# Designing a minibinder for a Pseudonocardia HEPN domain-containing protein

The target is a HEPN domain-containing protein from Pseudonocardia.

Target sequence: MRAHEEKRDRERRETRERIEAGAKALRKLGSARQFADNYREAYMLFCVAAVFDTLAGHTERVPSVMVSDALRACQYLLEPLPGDRRREAGRPAGVRPLDQS

Starting binder: SEEKKKEYKKLFDQAMDEGEDLKKDIKKAKKGGSSKEARKKILKKMYRVARLLIKGLILMLEP

In silico complex, binder last:
Amino acid sequence: MRAHEEKRDRERRETRERIEAGAKALRKLGSARQFADNYREAYMLFCVAAVFDTLAGHTERVPSVMVSDALRACQYLLEPLPGDRRREAGRPAGVRPLDQS
Amino acid sequence: SEEKKKEYKKLFDQAMDEGEDLKKDIKKAKKGGSSKEARKKILKKMYRVARLLIKGLILMLEP
């Protein structure tokens, strides 16, 4: 059915693009770690970025667990950092409008 | 945490060690003509190295 094929093709493209965006985020993180003299972590982040670029071109050929693991990492890389969520979730009531206090 | 940092560093170290072994296997296969078994072994090692790297990354990034 054409609708199912178009949906699958779109989802595959979106998966590839998300992993590619993850690779870019990893390179930014690696550069930040290198600037902070964290050279081994920077190197590992660059290595994972290279893996992500390779996976992005082969998502239908590699074991599905690798794609799902990569996408889980992308969730951490591309969505608000846990610190941002922690700040938002741990925010005192007084950080909100103080009209009631 | 320091425990989590030790864990993902261990995964990265293991990935690097296995990646060097993989590099040697690839070089040997190119020199001697690769059999089907050699190519399958190399692919399996590539997936293992990649998975170790991704697991280490997830551990580094998760809260």
């Amino acid at each position: 059915m054409r609708a199912h094929e178009e949906k699958r093709d779109r989802e595959r493209r979106e998966t590839r693009e998300r992993i590619e965006a993850g690779a870019k985020a990893l390179r930014k993180l690696g550069s930040a770690r290198q600037f902070a003299d964290n050279y081994r972590e920077a190197y590992m982040l660059f290595c994972v970025a290279a893996v992500f670029d390779t996976l992005a071109g082969h998502t239908e050929r590699v074991p599905s667990v690798m794609v799902s693991d990569a996408l889980r990492a992308c969730q951490y890389l591309l969505e608000p950092l846990p610190g941002d969520r922690r700040r938002e979730a741990g925010r005192p009531a007084g950080v909100r409008p103080l009209d009631q206090s | 945490s320091e425990e989590k940092k030790k864990e993902y560093k261990k995964l990265f170290d293991q990935a690097m060690d296995e990646g060097e072994d993989l590099k040697k296997d690839i070089k040997k296969a190119k020199k001697g003509g690769s059999s089907k078994e050699a190519r399958k072994k190399i692919l399996k090692k590539m997936y293992r190295v990649a998975r170790l790297l991704i697991k280490g990354l997830i551990l580094m990034l998760e809260p």

All structures and binding outcomes here are computed from models of the two proteins together, not measured.

## Trial 1: A50->L

What does A50->L, in the binder's second helix, do to binding?

Prediction: A large loss. A50 only grazes target V51 and M66, and with leucine the binder finds no reliable placement. The gap may be too small for the larger side chain. The starting design remains the running best.

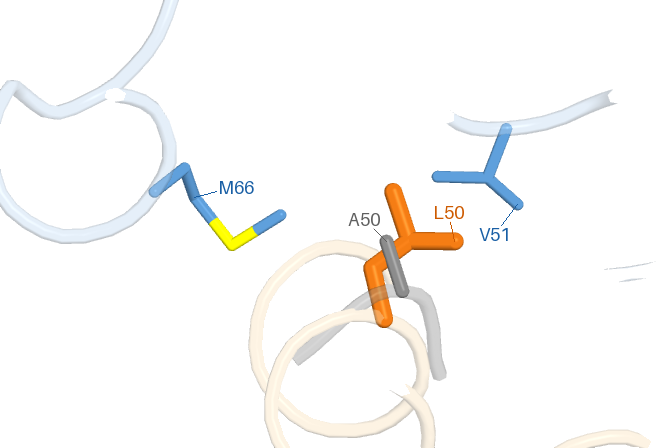
Binder A50->L beside target V51 and M66, with the old side chain gray, the new one orange and target residues blue. Throughout, dashed lines are the polar contacts of just the one model drawn; the discussion ignores those that don't recur across predictions.

## Trial 2: Y47->F, R51->M, L53->T

How does the binder fare with Y47->F, R51->M and L53->T?

Prediction: It is expected to be a much weaker binder. Y47 lies against target V62, P63 and M66, R51 touches V65 and pairs with D69, and L53 meets V48. The replacements remove a hydroxyl, a charge and some nonpolar bulk. No dependable complex emerges, and their effects cannot be separated.

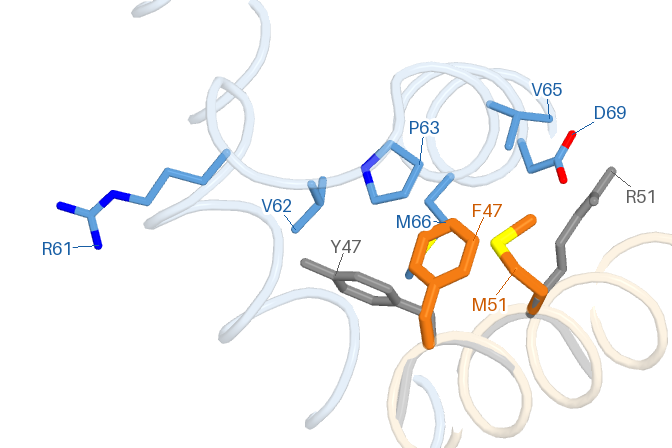
Binder Y47->F and R51->M, overlaid on the earlier pose near target V62, P63, M66 and D69.

## Trial 3: F12->R, Y47->L, M60->Q

What follows from F12->R, Y47->L and M60->Q?

Prediction: Predicted affinity decreases sharply, and the binder's position becomes uncertain. F12 covers target M44, Y47 covers V62, P63 and M66, and M60 touches E41 and L45. Losing both rings while adding polar groups probably suits these largely nonpolar patches poorly.

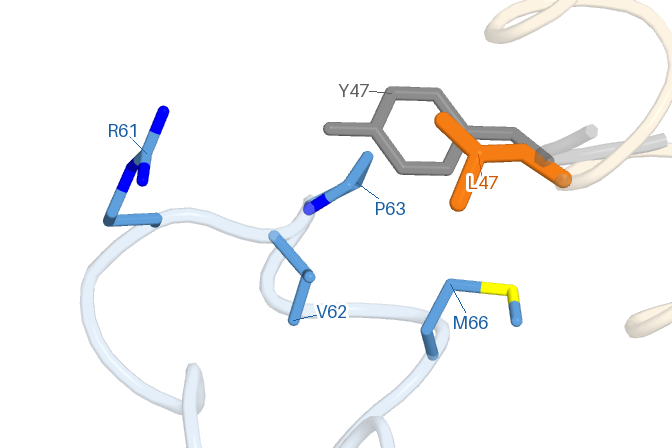
Binder Y47->L near target V62, P63 and M66.

## Trial 4: K9->N

How does K9->N, in the first helix, affect binding?

Prediction: A gain. K9 only brushes target E41, whereas N9 hydrogen-bonds to target R40, and a neutral amide plausibly suits that positive neighbor better. Binder F12 gains contact with target R40 and Y43, and binder M60 with M44, although binder M16 and L53 lose M44 and V48, respectively. This becomes the running best.

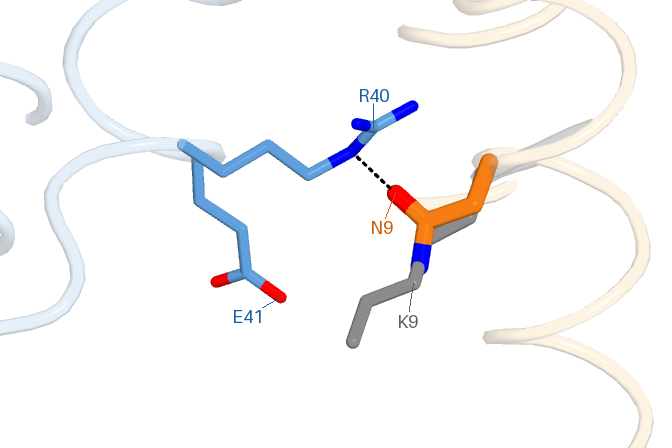
Binder K9->N beside target R40 and E41.

## Trial 5: F12->H, I54->M, P63->Q

What happens with F12->H, I54->M and P63->Q?

Prediction: The set is predicted to be very harmful. H12 hydrogen-bonds to target R40 but gives up F12's contact with Y43. M54 trades I54's contact with target F52 for M66 and A70, and Q63 loses P63's faint touch on Y76. Binder Y8's hydrogen bond to target E41 also disappears. The interface seems to shift, with no single replacement clearly responsible.

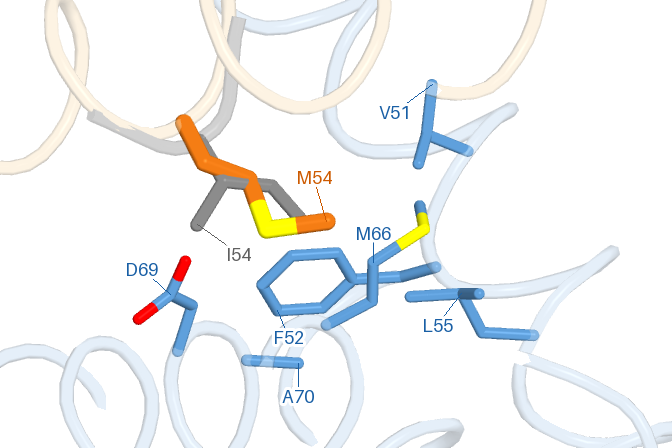
Binder I54->M among target F52, M66, D69 and A70.

## Trial 6: F12->W

What is the effect of F12->W, in the first helix?

Prediction: Predicted affinity increases. F12 touches target R40, Y43 and M44, while W12 rests on M44 and L45, where its broader ring probably buries more nonpolar surface. Binder M16 and L53 regain target M44 and V48, though binder M60 leaves E41 and M44. W12 joins N9 in the running best.

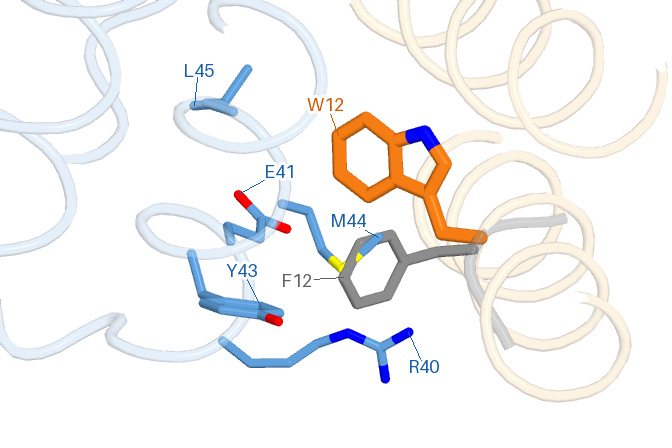
Binder F12->W near target R40, Y43, M44 and L45.

## Trial 7: R51->A, L57->I, L61->N

How do R51->A, L57->I and L61->N change binding?

Prediction: A large loss, with no reliably placed complex. Binder R51 pairs with target D69, L57 nestles among L26, V48 and A73, and L61 meets Y76 and L77. Removing the charge, moving a branch and making a leucine polar could each contribute.

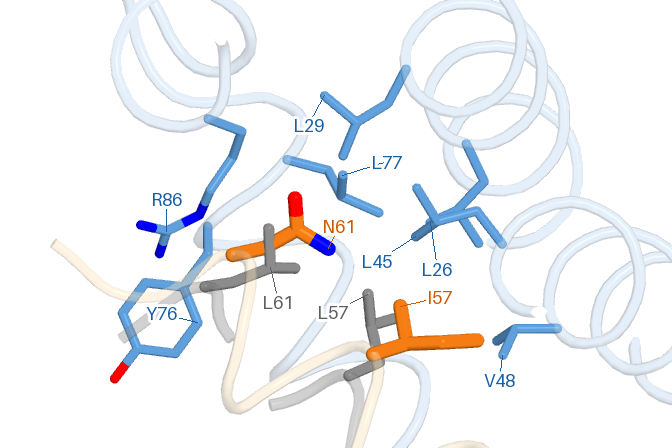
Binder L57->I and L61->N, overlaid on the earlier pose near target L26, V48, Y76 and L77.

## Trial 8: D13->E, M60->L, L61->Y

What comes of D13->E, M60->L and L61->Y?

Prediction: The variant is expected to bind far more weakly, and its placement is unresolved. D13 forms a salt bridge with target R40, M60 touches R33 and L45, and L61 touches Y76 and L77. Each replacement keeps broadly similar chemistry, so length or shape may matter at one or more of these sites.

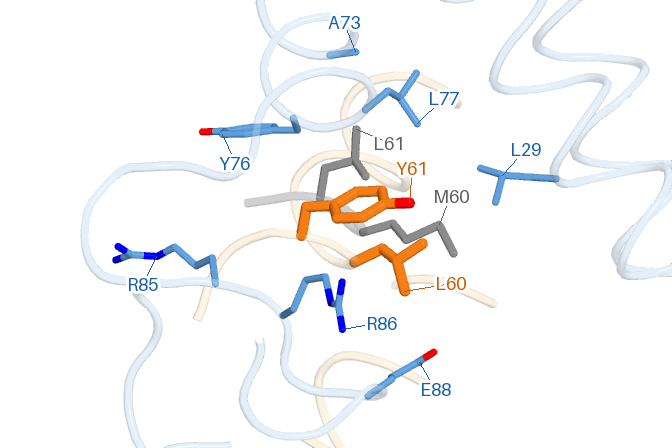
Binder L61->Y and M60->L near target L29, Y76 and L77.

## Trial 9: L43->K

What does L43->K, in the second helix, do?

Prediction: It is predicted to be harmless, with no clear benefit. Neither side chain makes lasting contact with the target, which likely explains why the charge is tolerated. The running best keeps L43.

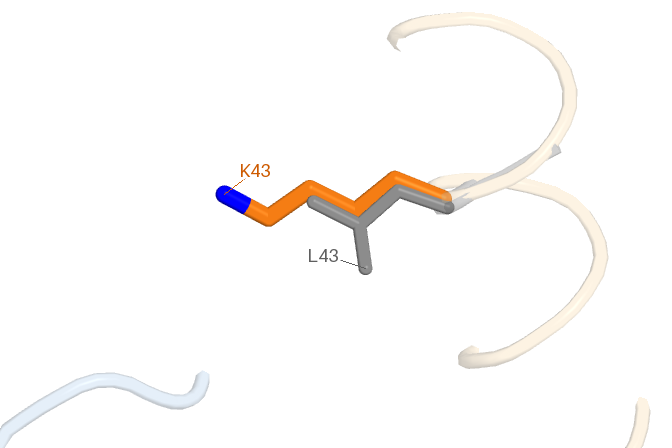
Binder L43->K, with no target residue close enough to show.

## Trial 10: M60->E

How does M60->E, late in the second helix, affect binding?

Prediction: Predicted affinity decreases greatly. M60 lies against target R33 and L45, whereas E60 puts a negative charge near target E41, and the two probably repel. Binder Y8 loses its hydrogen bond to E41, and binder W12 loses target L45.

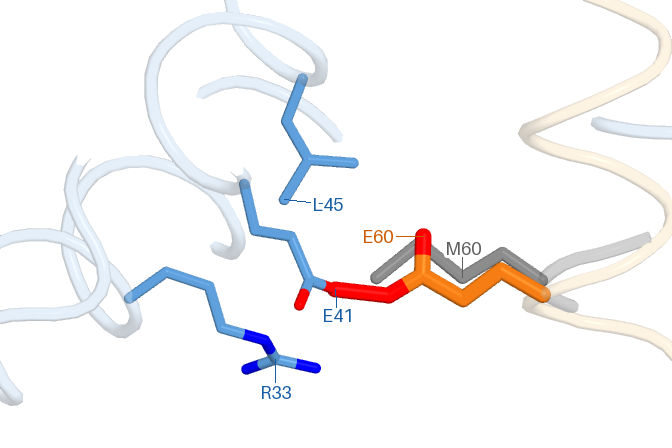
Binder M60->E near target R33, E41 and L45.

## Trial 11: L61->E

What is the effect of L61->E, at the end of the second helix?

Prediction: A large loss. L61 sits against target Y76 and L77, and with glutamate no convincing complex forms. Burying a charge against this hydrophobic patch is probably costly.

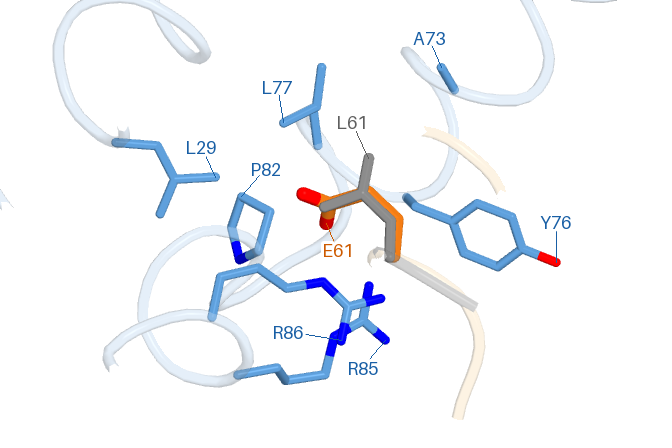
Binder L61->E, overlaid on the earlier pose near target A73, Y76 and L77.

## Trial 12: K5->S, L57->W, L61->W

How does the binder respond to K5->S, L57->W and L61->W?

Prediction: It is expected to be a far weaker binder, with no trustworthy placement. K5 only skims target E41, while the leucines contact target L26, V48, A73, Y76 and L77. The tryptophans may overfill these sites, though no replacement is isolated.

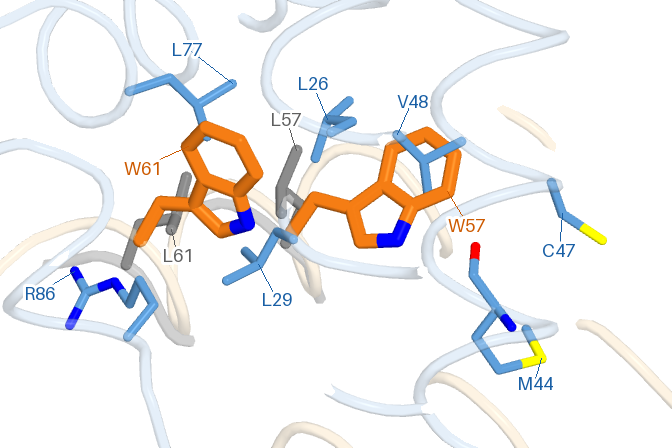
Binder L57->W and L61->W, overlaid on the earlier pose near target L26, V48 and L77.

## Trial 13: E62->W

What happens with E62->W, in the binder's tail?

Prediction: It is predicted to be harmful. Both side chains touch target Y76, so the contacts do not explain the loss. Glutamate's ability to pair with target R72, seen in the starting design, may matter. E62 stays.

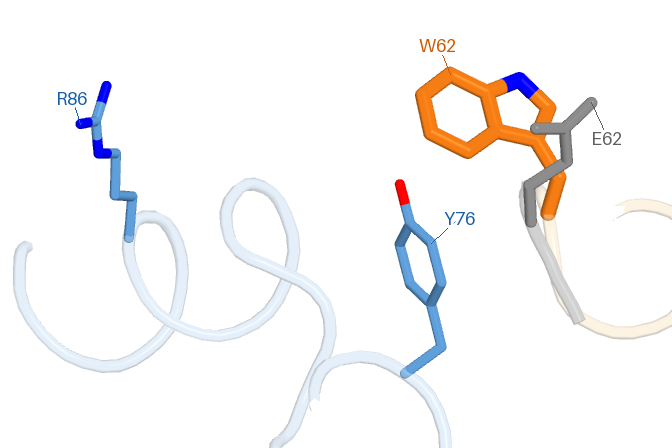
Binder E62->W near target Y76 and R86.

## Trial 14: R51->Q

How does R51->Q, in the second helix, change binding?

Prediction: Predicted affinity is about the same. R51 touches target V65 and M66 and pairs with D69, while Q51 makes no lasting contact. Binder K55 now forms a salt bridge with D69, which may compensate. The running best keeps R51.

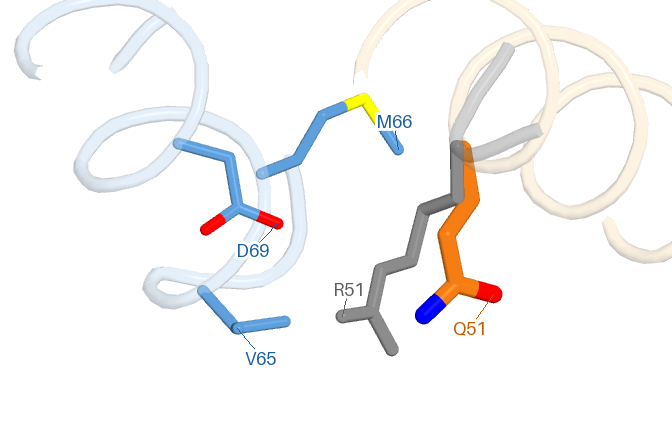
Binder R51->Q near target V65, M66 and D69.

## Trial 15: Y47->L, R51->N, L57->W

What follows from Y47->L, R51->N and L57->W?

Prediction: A large loss, leaving the binder's placement in doubt. Y47 covers target V62, P63 and M66, R51 pairs with D69, and L57 meets L26, V48 and A73. Since glutamine is tolerated at binder position 51, the lost ring and the bulky tryptophan are likelier causes, but neither is tested alone.

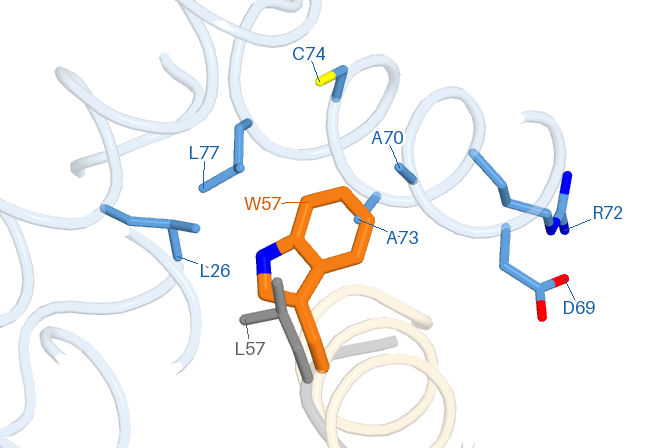
Binder L57->W, overlaid on the earlier pose near target L26, A73 and L77.

## Trial 16: W12->I

What does W12->I, in the first helix, do to binding?

Prediction: Predicted affinity decreases steeply. W12 spans target M44 and L45, while I12 touches R40 and M44. Binder Y8 loses its hydrogen bond to target E41, and binder M16 and L53 lose M44 and V48. This site seems to need a broad ring as well as hydrophobicity.

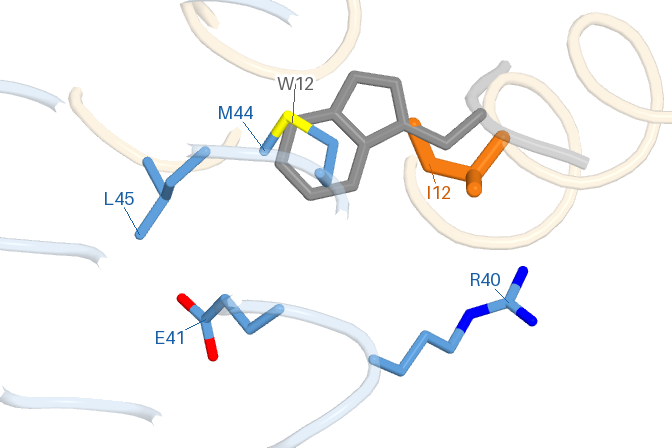
Binder W12->I near target R40, M44 and L45.

## Trial 17: D17->I, E18->D, L59->T

How does the binder fare with D17->I, E18->D and L59->T?

Prediction: The set is predicted to be helpful. None of these positions holds steady contact with the target before or after, and binder M60 loses target L45, so the contacts do not explain the gain. An effect on the binder's own fold is possible. All three enter the running best.

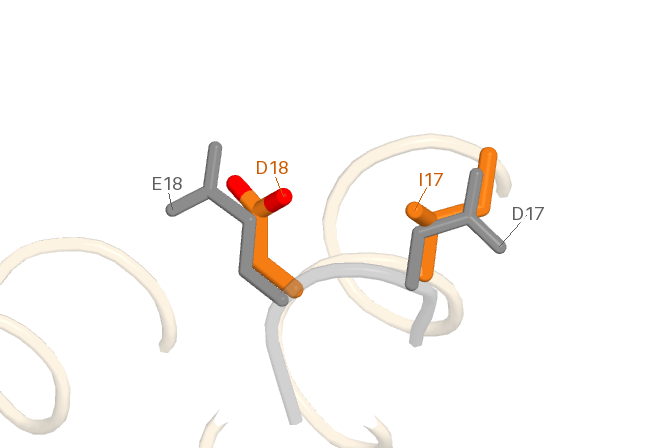
Binder D17->I and E18->D, with no target residue close enough to show.

## Trial 18: D13->P

What is the effect of D13->P, in the first helix?

Prediction: A large loss. D13 forms a salt bridge with target R40, while P13 makes no lasting contact. Proline removes the charge and, lacking a backbone amide hydrogen, may also distort the helix. D13 stays.

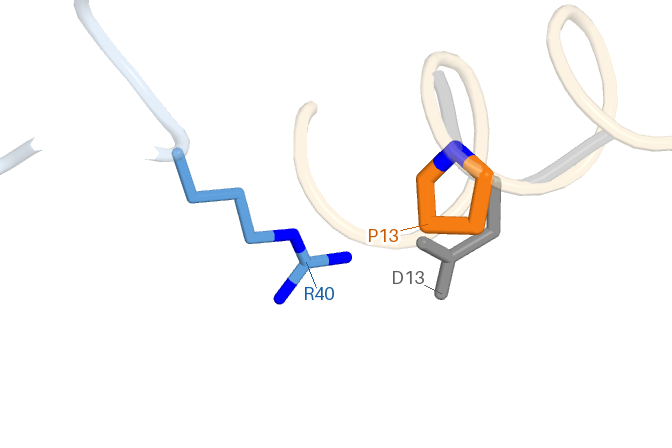
Binder D13->P beside target R40.

## The final design

The overall best comes from trial 17 and carries K9->N, F12->W, D17->I, E18->D and L59->T. It is expected to be a much stronger binder than the starting design, and its interface is modelled with confidence.

Final binder: SEEKKKEYNKLWDQAMIDGEDLKKDIKKAKKGGSSKEARKKILKKMYRVARLLIKGLITMLEP

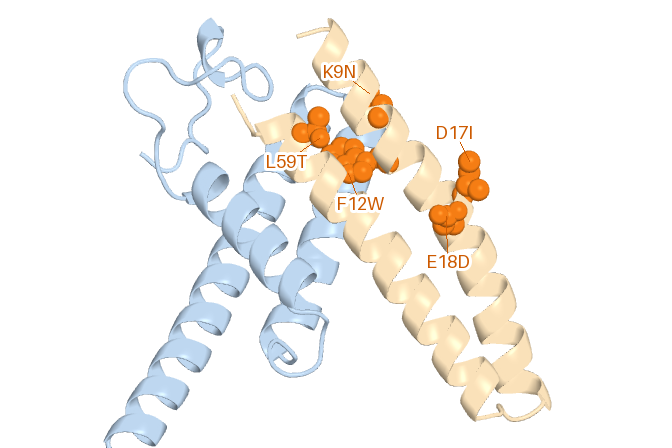
The final complex, with the target pale blue, the binder pale orange and side chains that differ from the start as orange spheres.

## What this target wants

On the binder's first helix, the predictions favor a broad aromatic at position 12, with tryptophan over target M44 and L45 the best tried. Around it, binder Y8 hydrogen-bonds to target E41, binder D13 pairs with target R40, and binder M16 covers target Y43 and M44. Asparagine is preferred to lysine at position 9.

On the second helix, they favor keeping the hydrophobic face of Y47, L53, I54, L57, I58, M60 and L61, although most of these are tested only in combination and I58 not at all. It covers target residues including L26, V48, F52, M66, A73, Y76 and L77. Target D69 appears to accept a positive partner from binder position 51 or 55, and binder E62 pairs with target R72.

The predictions disfavor added bulk at binder position 50, negative charge at 60 or 61, proline at 13, isoleucine at 12 and tryptophan at 62. Less certainly, they disfavor large rings at 57 and 61. Positions without target contact appear more forgiving and may still offer a predicted gain.